Engineer: What is the starting design, and how does it sit on its target?

Analyst: The target is a winged helix-turn-helix DNA-binding protein from Micrococcales, perhaps only one domain of it. The binder is a nanobody, and both chains are numbered sequentially.

Target sequence: MSQTNREIADKIAAAIFRSGRSLNSVATESGIPRTTFQRKINGTTPWTVEELAAVGDVLGVKPSSFLPDRFALAEAS

Starting nanobody: QVQLQESGGGLVQAGGSLRLSCAASGRTSSLRIMGWFRQAPGKEREFVAAILWSNGEAKYVDSVKGRFTISRDNSKNTVYLEMNSLKPEDTAVYYCGADSLFGGNPLTPSGYDYWGQGTQVTVSS

Computed backbone of the complex, before any changes:
Amino acid sequence: MSQTNREIADKIAAAIFRSGRSLNSVATESGIPRTTFQRKINGTTPWTVEELAAVGDVLGVKPSSFLPDRFALAEAS
Amino acid sequence: QVQLQESGGGLVQAGGSLRLSCAASGRTSSLRIMGWFRQAPGKEREFVAAILWSNGEAKYVDSVKGRFTISRDNSKNTVYLEMNSLKPEDTAVYYCGADSLFGGNPLTPSGYDYWGQGTQVTVSS
Repeated sequence: MSQTNREIADKIAAAIFRSGRSLNSVATESGIPRTTFQRKINGTTPWTVEELAAVGDVLGVKPSSFLPDRFALAEAS
Repeated sequence: QVQLQESGGGLVQAGGSLRLSCAASGRTSSLRIMGWFRQAPGKEREFVAAILWSNGEAKYVDSVKGRFTISRDNSKNTVYLEMNSLKPEDTAVYYCGADSLFGGNPLTPSGYDYWGQGTQVTVSS
């Protein structure tokens, strides 16, 4: 579980980096308190489905893109 | 507390190359983004490049794309800026910045918690 949390956190951090947005602004717009967002980005606190959706909406990307690669089996079939 | 030390600056002719290094020490386990900024006399410190520590993805200011490459060596806690095809307008003091916790915009100086002392790069025509 902690590996999954870290993989999700890394993908979200990368998406934020690509967007050029600050972590603080994404946390604010997604409705997640800043200190909670920091713990989730550090991989120590898991993300909820609602939080993934909120961050995806803020960044304009599909929340499924935040899931580890093992969850991305439907691409070609 | 993170300390940053830049090196590798110097005098070079237009068209030349330099490689800058920024070594991080102290509480480096929380490093997330490192960046290079530069400041010419009479100008504000401007973004040059940034790198995401976890996977090595990079962003560049448009004026250096294709000429500069940022990279990192996690085992040495060091980030590099390889500068090729240098132009006189690249002349500046180059600063390394680090965002170690929960930072602001990585494309602006206000997004970084720690700074080095800077290294001078001078490009002669």

All three binding loops meet the target, mostly around its Phe17. Ile33 in CDR1 and Ala50, Leu52, Glu57 and Lys59 in CDR2 pack there. Glu57 also forms a salt bridge with target Arg18, and Arg32 in CDR1 hydrogen-bonds to target Asn42. Every structure and every binding outcome here is calculated; none has been measured.

Engineer: Take E57L + F102Y. Glu57 holds target Arg18, and Phe102 in CDR3 packs on target Arg34. Is this variant predicted to leave the target bound more firmly than the reference?

Analyst: No, less firmly, by prediction, so the reference stays. The variant has no reliable modelled pose. Leucine cannot keep the salt bridge to Arg18, a likely cost, though F102Y may contribute.

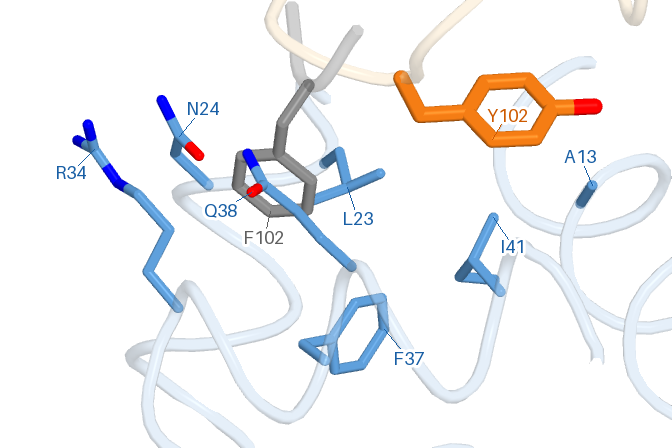
F102Y, with the old side chain in gray, the new one in orange and target residues including Leu23, Arg34 and Gln38 in blue. These views use one predicted model apiece and draw its polar contacts as dashes; a bond that most other predictions lack is treated as absent in the text.

Engineer: Tell me whether R32S + L52I affects predicted binding. Arg32 hydrogen-bonds to target Asn42, and Leu52 packs on target Ala14 and Phe17.

Analyst: It seems to: predicted binding weakens by a wide margin, and the reference is kept. Neither new side chain can be placed with confidence. Serine is shorter than arginine and uncharged, which probably hurts, but the two substitutions are not separated.

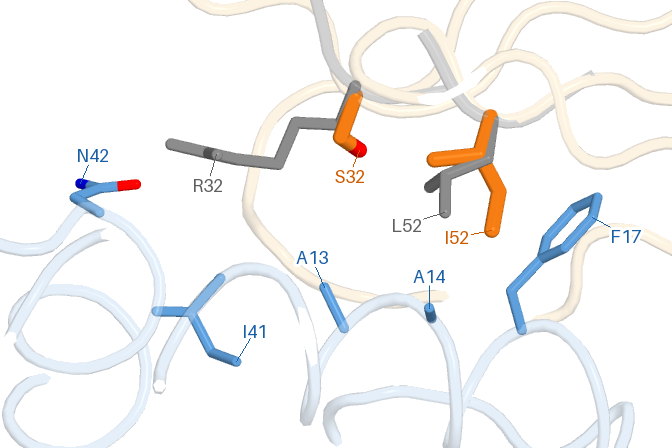
R32S and L52I, the variant laid onto the earlier design's pose, near target Ala14, Phe17 and Asn42.

Engineer: Next is K59R + P106R. Lys59 packs on target Phe17 and hydrogen-bonds to the backbone of Arg18; Pro106 in CDR3 only grazes Phe17 and Arg21. Is this predicted to weaken or strengthen the grip?

Analyst: It weakens it, according to the predictions, and the reference stands. No trustworthy pose emerges. K59R preserves the positive charge, whereas P106R adds one near target Arg21, so repulsion is a plausible cause.

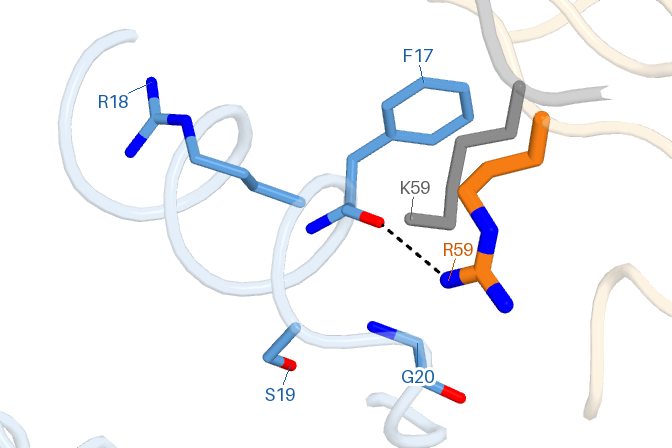
K59R beside target Phe17, Arg18, Ser19 and Gly20.

Engineer: Is the I33G + I51A variant predicted to do better or worse than the reference? Ile33 packs on target Phe17, and Ile51 in CDR2 touches that residue lightly.

Analyst: Worse than the reference, the predictions say, so nothing is carried forward. The pose is uncertain. Both substitutions trim greasy side chains facing an aromatic residue, which likely costs hydrophobic contact.

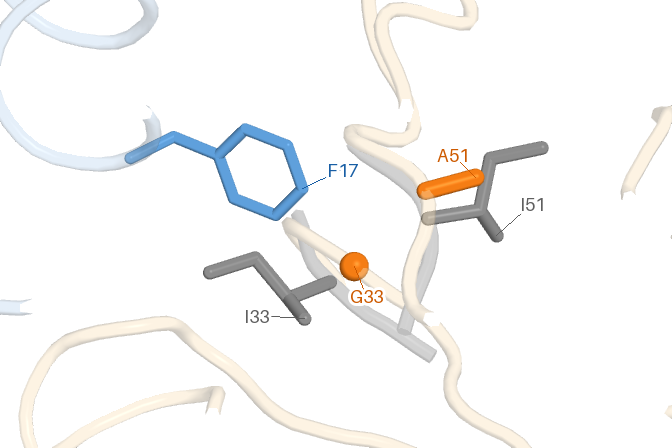
I33G and I51A near target Phe17.

Engineer: After L101T + F102Y in CDR3, is the binder expected to hold the target more or less avidly? Leu101 has slight contact with target Gln38, and Phe102 packs on Arg34.

Analyst: Apparently neither; predicted binding looks unchanged, and the reference stays. Thr101 lightly meets target Gln38, Ile41 and Asn42, Tyr102 packs on Ala13 and Ile41, and Pro106 now packs on Phe17. Tyrosine remains aromatic, so the new packing may simply offset the old.

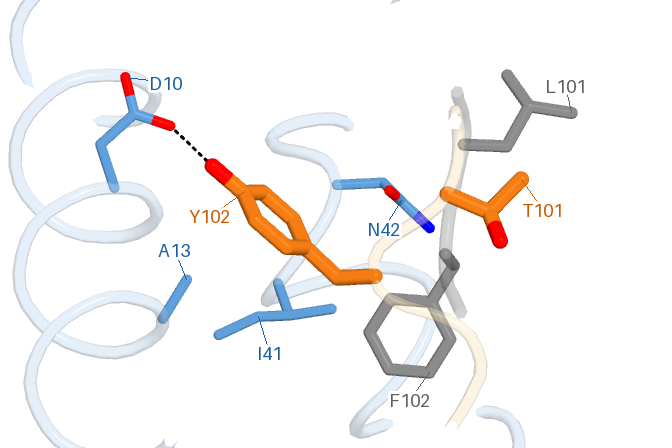
L101T and F102Y, the old binder laid onto the new pose, near target Asp10, Ala13, Ile41 and Asn42.

Engineer: What happens to predicted affinity when G104S is introduced? Gly104 in CDR3 makes only faint contact with target Ser22.

Analyst: Predicted affinity holds steady, and the reference is retained. Ser104 adds light contact with target Leu23 and Asn24. Elsewhere, Arg32 gains a salt bridge with Asp10 and a hydrogen bond to the backbone of Ile41. The contacts don't explain why these additions bring no benefit.

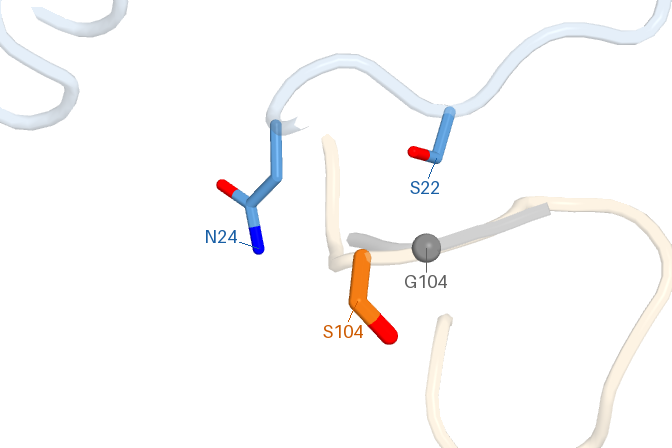
G104S near target Ser22 and Asn24.

Engineer: Is L52F predicted to leave the target bound more firmly than the reference? Leu52 packs on target Ala14 and Phe17.

Analyst: Yes, more firmly, by prediction, and L52F becomes part of the reference. Phe52 packs on target Asp10, Ala13, Ala14 and Phe17. Ser54 gains a hydrogen bond to Asp10, and Arg32 gains the same two contacts seen with G104S. Glu57 keeps its salt bridge but stops packing on Arg18. The larger aromatic ring probably covers more of the helix surface.

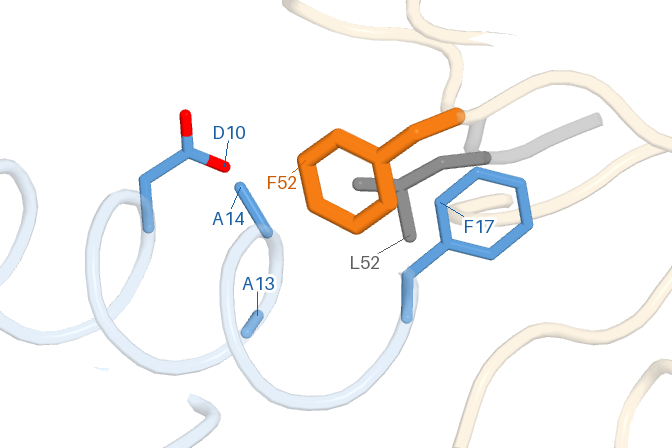
L52F against target Asp10, Ala13, Ala14 and Phe17.

Engineer: Tell me whether K59R + F102Y affects predicted binding in this new reference. Lys59 still packs on target Phe17 and bonds to the backbone of Arg18, while Phe102 now packs on Ala13, Phe17 and Leu23.

Analyst: It seems to: predicted binding weakens, and the reference holds. Arg59 packs on Phe17 and hydrogen-bonds to the backbones of Phe17 and Arg18. Tyr102 bonds to the backbones of Ile16 and Phe17 and packs on both, plus Leu23. It loses Ala13, but with polar contacts added, the contacts don't account for the loss.

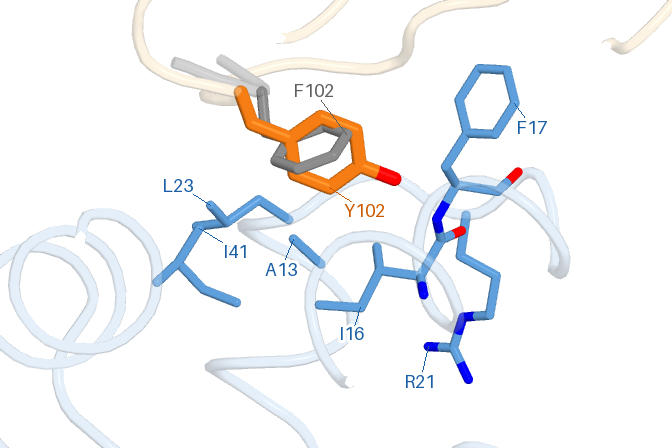
F102Y near target Ala13, Ile16, Phe17 and Leu23.

Engineer: Is K59Y + G104D predicted to weaken or strengthen the grip? Lys59 has the contacts just described, and Gly104 still only brushes target Ser22.

Analyst: It weakens it greatly in the predictions, so the reference remains. The model finds no dependable pose. Tyrosine lacks lysine's positive charge, a possible cause, but G104D could also be responsible.

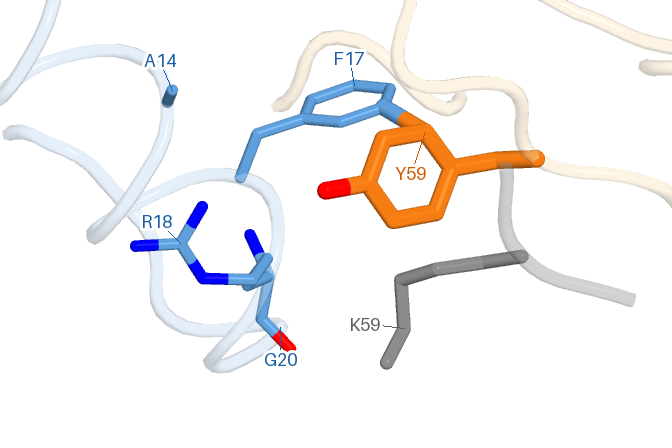
K59Y near target Ala14, Phe17, Arg18 and Gly20.

Engineer: Is the I33T + F52W variant predicted to do better or worse than the reference? Ile33 packs on target Phe17; Phe52 packs on Asp10, Ala13, Ala14 and Phe17.

Analyst: Far worse than the reference, by prediction, and it is set aside. Its placement is unresolved. Threonine is more polar than isoleucine and tryptophan bulkier than phenylalanine; either change may disturb the packing.

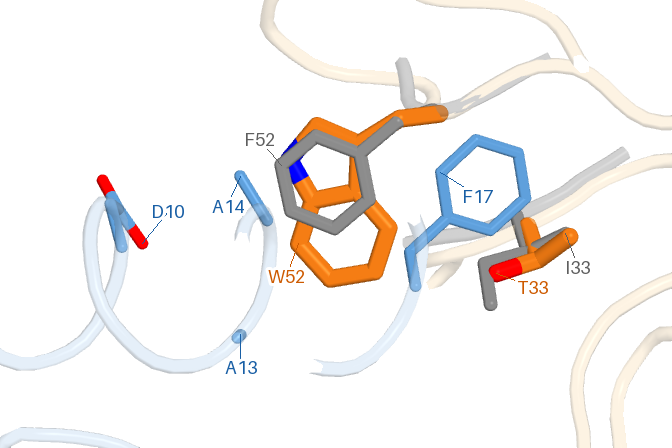
I33T and F52W near target Asp10, Ala13, Ala14 and Phe17.

Engineer: After F52Y + E57Y, is predicted binding more or less avid? Phe52 has that same packing, and Glu57 packs on target Phe17 and pairs with Arg18.

Analyst: Much less avid, it seems from the predictions; the reference stays. No clear pose supports the variant. Losing the acid at 57 removes the partner for Arg18, a likely penalty, while the effect of Tyr52's added hydroxyl cannot be isolated.

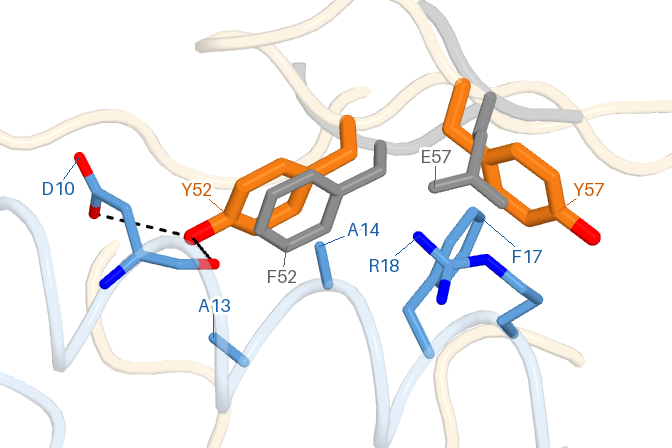
F52Y and E57Y near target Asp10, Phe17 and Arg18.

Engineer: What happens to predicted affinity with F52M + E57I, which replaces the same two residues?

Analyst: Predicted affinity falls sharply, and the reference is unchanged. Again the pose is unreliable. Methionine is greasy but not aromatic, and isoleucine cannot pair with Arg18, so both changes are plausible contributors.

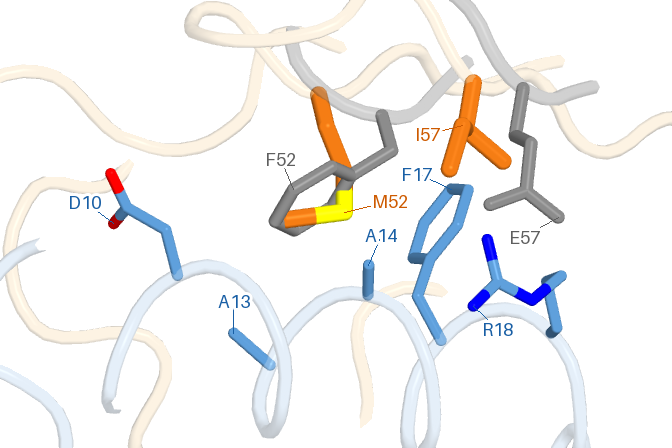
F52M and E57I near target Asp10, Ala14, Phe17 and Arg18.

Engineer: Is F52K alone predicted to leave the target bound more firmly? It replaces the ring packed on target Asp10, Ala13, Ala14 and Phe17.

Analyst: No, far less firmly, the predictions indicate, so Phe52 stays. Lys52 has no confidently modelled position. A charged chain probably fits poorly against the alanines and Phe17, even with the acidic Asp10 nearby.

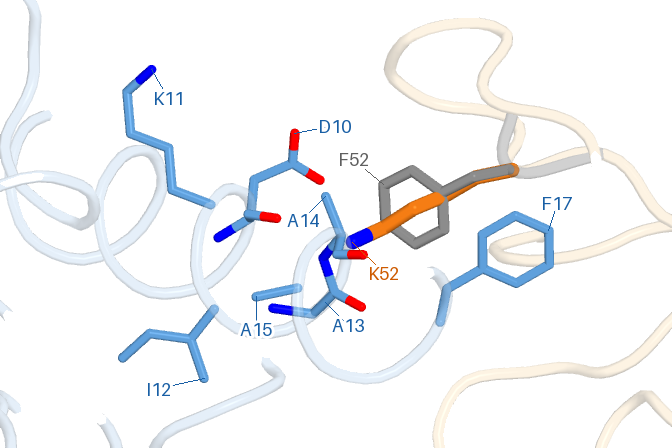
F52K, the variant laid onto the earlier design's pose, near target Asp10, Ala13, Ala14 and Phe17.

Engineer: Tell me whether E57D + N105S affects predicted binding. Glu57 pairs with target Arg18, and Asn105 in CDR3 hydrogen-bonds to the backbone of Gly20.

Analyst: It seems to: predicted binding improves, and both substitutions enter the reference. Asp57 keeps the salt bridge and packs on Phe17 and Arg18; Ser105 keeps the bond to Gly20. Arg32 also packs on Ala13, and Pro106 and Leu107 on Gly20. Aspartate is shorter but still acidic, which may suit Arg18, though the pair shares the credit.

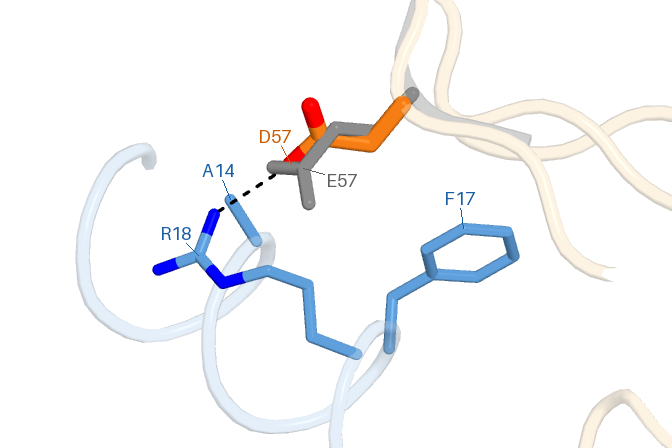
E57D near target Ala14, Phe17 and Arg18.

Engineer: Is D99I predicted to weaken or strengthen the grip? Asp99 in CDR3 has no steady contact with the target.

Analyst: It weakens it, by prediction, so Asp99 is retained. Ile99 makes no steady contact either. Arg32 loses its packing on target Ala13, but that alone hardly explains the result.

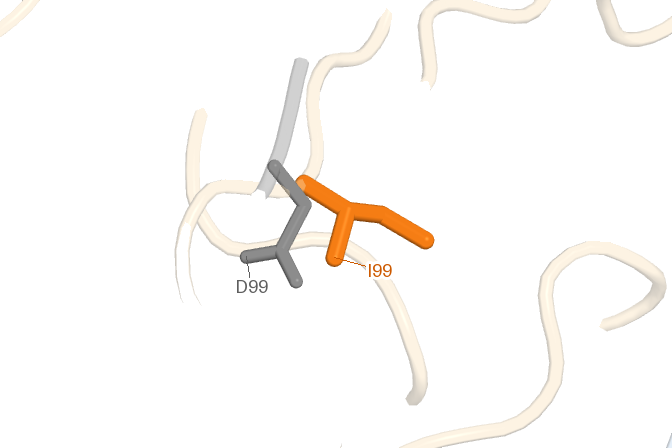
D99I, with no target residue close enough to be drawn.

Engineer: Is D99I + L101I predicted to do better or worse than the reference? Asp99 lacks steady target contact, and Leu101 barely meets target Leu23.

Analyst: Better than the reference, the predictions suggest, and both substitutions are carried forward. Ile101 lightly touches Gln38. The backbone of Phe102 now hydrogen-bonds to Gln38, that of Gly103 to the backbone of Leu23, and Ser105 packs on Ser22. Arg32 loses Ala13, and Pro106 loses Gly20. Since D99I alone is predicted to hurt, the gain appears to depend on L101I, perhaps through a shifted loop.

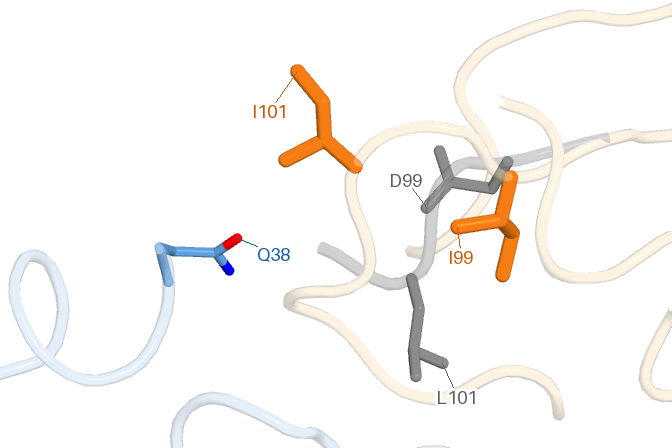
D99I and L101I, the old binder laid onto the new pose, near target Gln38.

Engineer: After F52L + D57A, is predicted binding more or less avid? Phe52 packs on target Asp10, Ala13, Ala14 and Phe17, and Asp57 pairs with Arg18.

Analyst: Far less avid, it seems from the predictions, and the reference stands. Leu52 reaches only Ala14, and Ala57 packs on Phe17 without a salt bridge. Ser54 loses Asp10, and Phe102 loses Ile16 and Phe17, while Arg32 gains a hydrogen bond to Asn42. Losing both the ring and the acid likely matters, in unknown proportion.

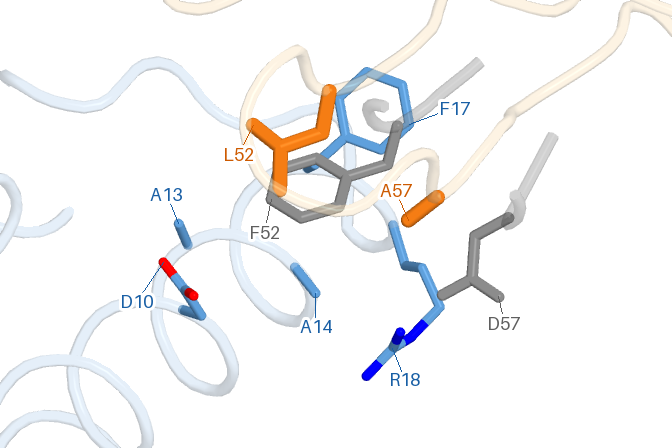
F52L and D57A near target Asp10, Ala13, Ala14, Phe17 and Arg18.

Engineer: What happens to predicted affinity with S110D + D113N? Both residues lie late in CDR3, without steady target contact.

Analyst: Predicted affinity holds steady, and the reference is kept. The new residues make no steady contact either, consistent with positions remote from the interface.

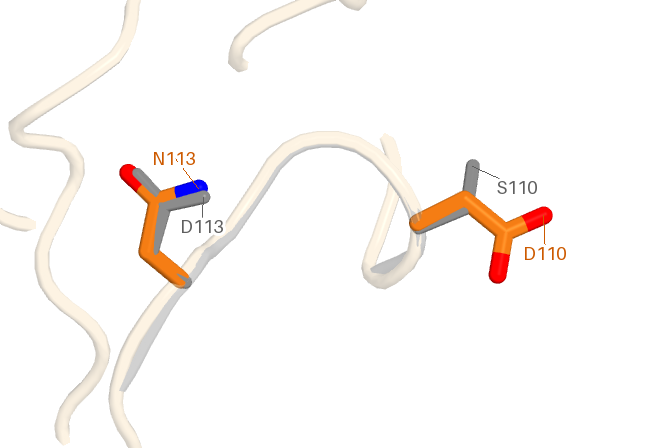
S110D and D113N, with no target residue close enough to be drawn.

Engineer: Which design is the overall best, then?

Analyst: It is the reference carrying L52F, E57D, D99I, L101I and N105S, whose predicted binding is far stronger than that of the starting design.

Final nanobody: QVQLQESGGGLVQAGGSLRLSCAASGRTSSLRIMGWFRQAPGKEREFVAAIFWSNGDAKYVDSVKGRFTISRDNSKNTVYLEMNSLKPEDTAVYYCGAISIFGGSPLTPSGYDYWGQGTQVTVSS

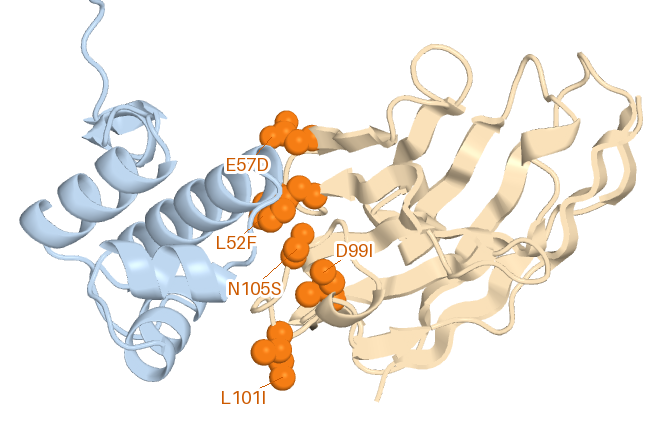
The whole final complex, with the target pale blue, the binder pale orange and the side chains that differ from the start as orange spheres.

Engineer: What does this target want from a binder?

Analyst: The predictions favor a phenylalanine at 52, against target Asp10, Ala13, Ala14 and Phe17. Leucine gives weaker predicted binding, and lysine is far worse. Tyrosine, tryptophan and methionine also fare badly, but only alongside other substitutions.

Position 57 wants an acid for target Arg18. Every variant without one is predicted to lose, though always with a second change; aspartate does well beside N105S.

Keeping Ile33 greasy and Lys59 as lysine looks prudent, as does keeping Arg32, which pairs with Asp10 in the final model. Their replacements all fare worse in the predictions, but never in isolation.

In CDR3, Phe102 packs among Ala13, Ile16, Phe17 and Leu23, and tyrosine there brings no predicted gain. The backbones of Phe102 and Gly103 bond to the target, while a small polar residue at 105 can reach Gly20. Avoid D99I without L101I, and be wary of adding positive charge at 106, near Arg21.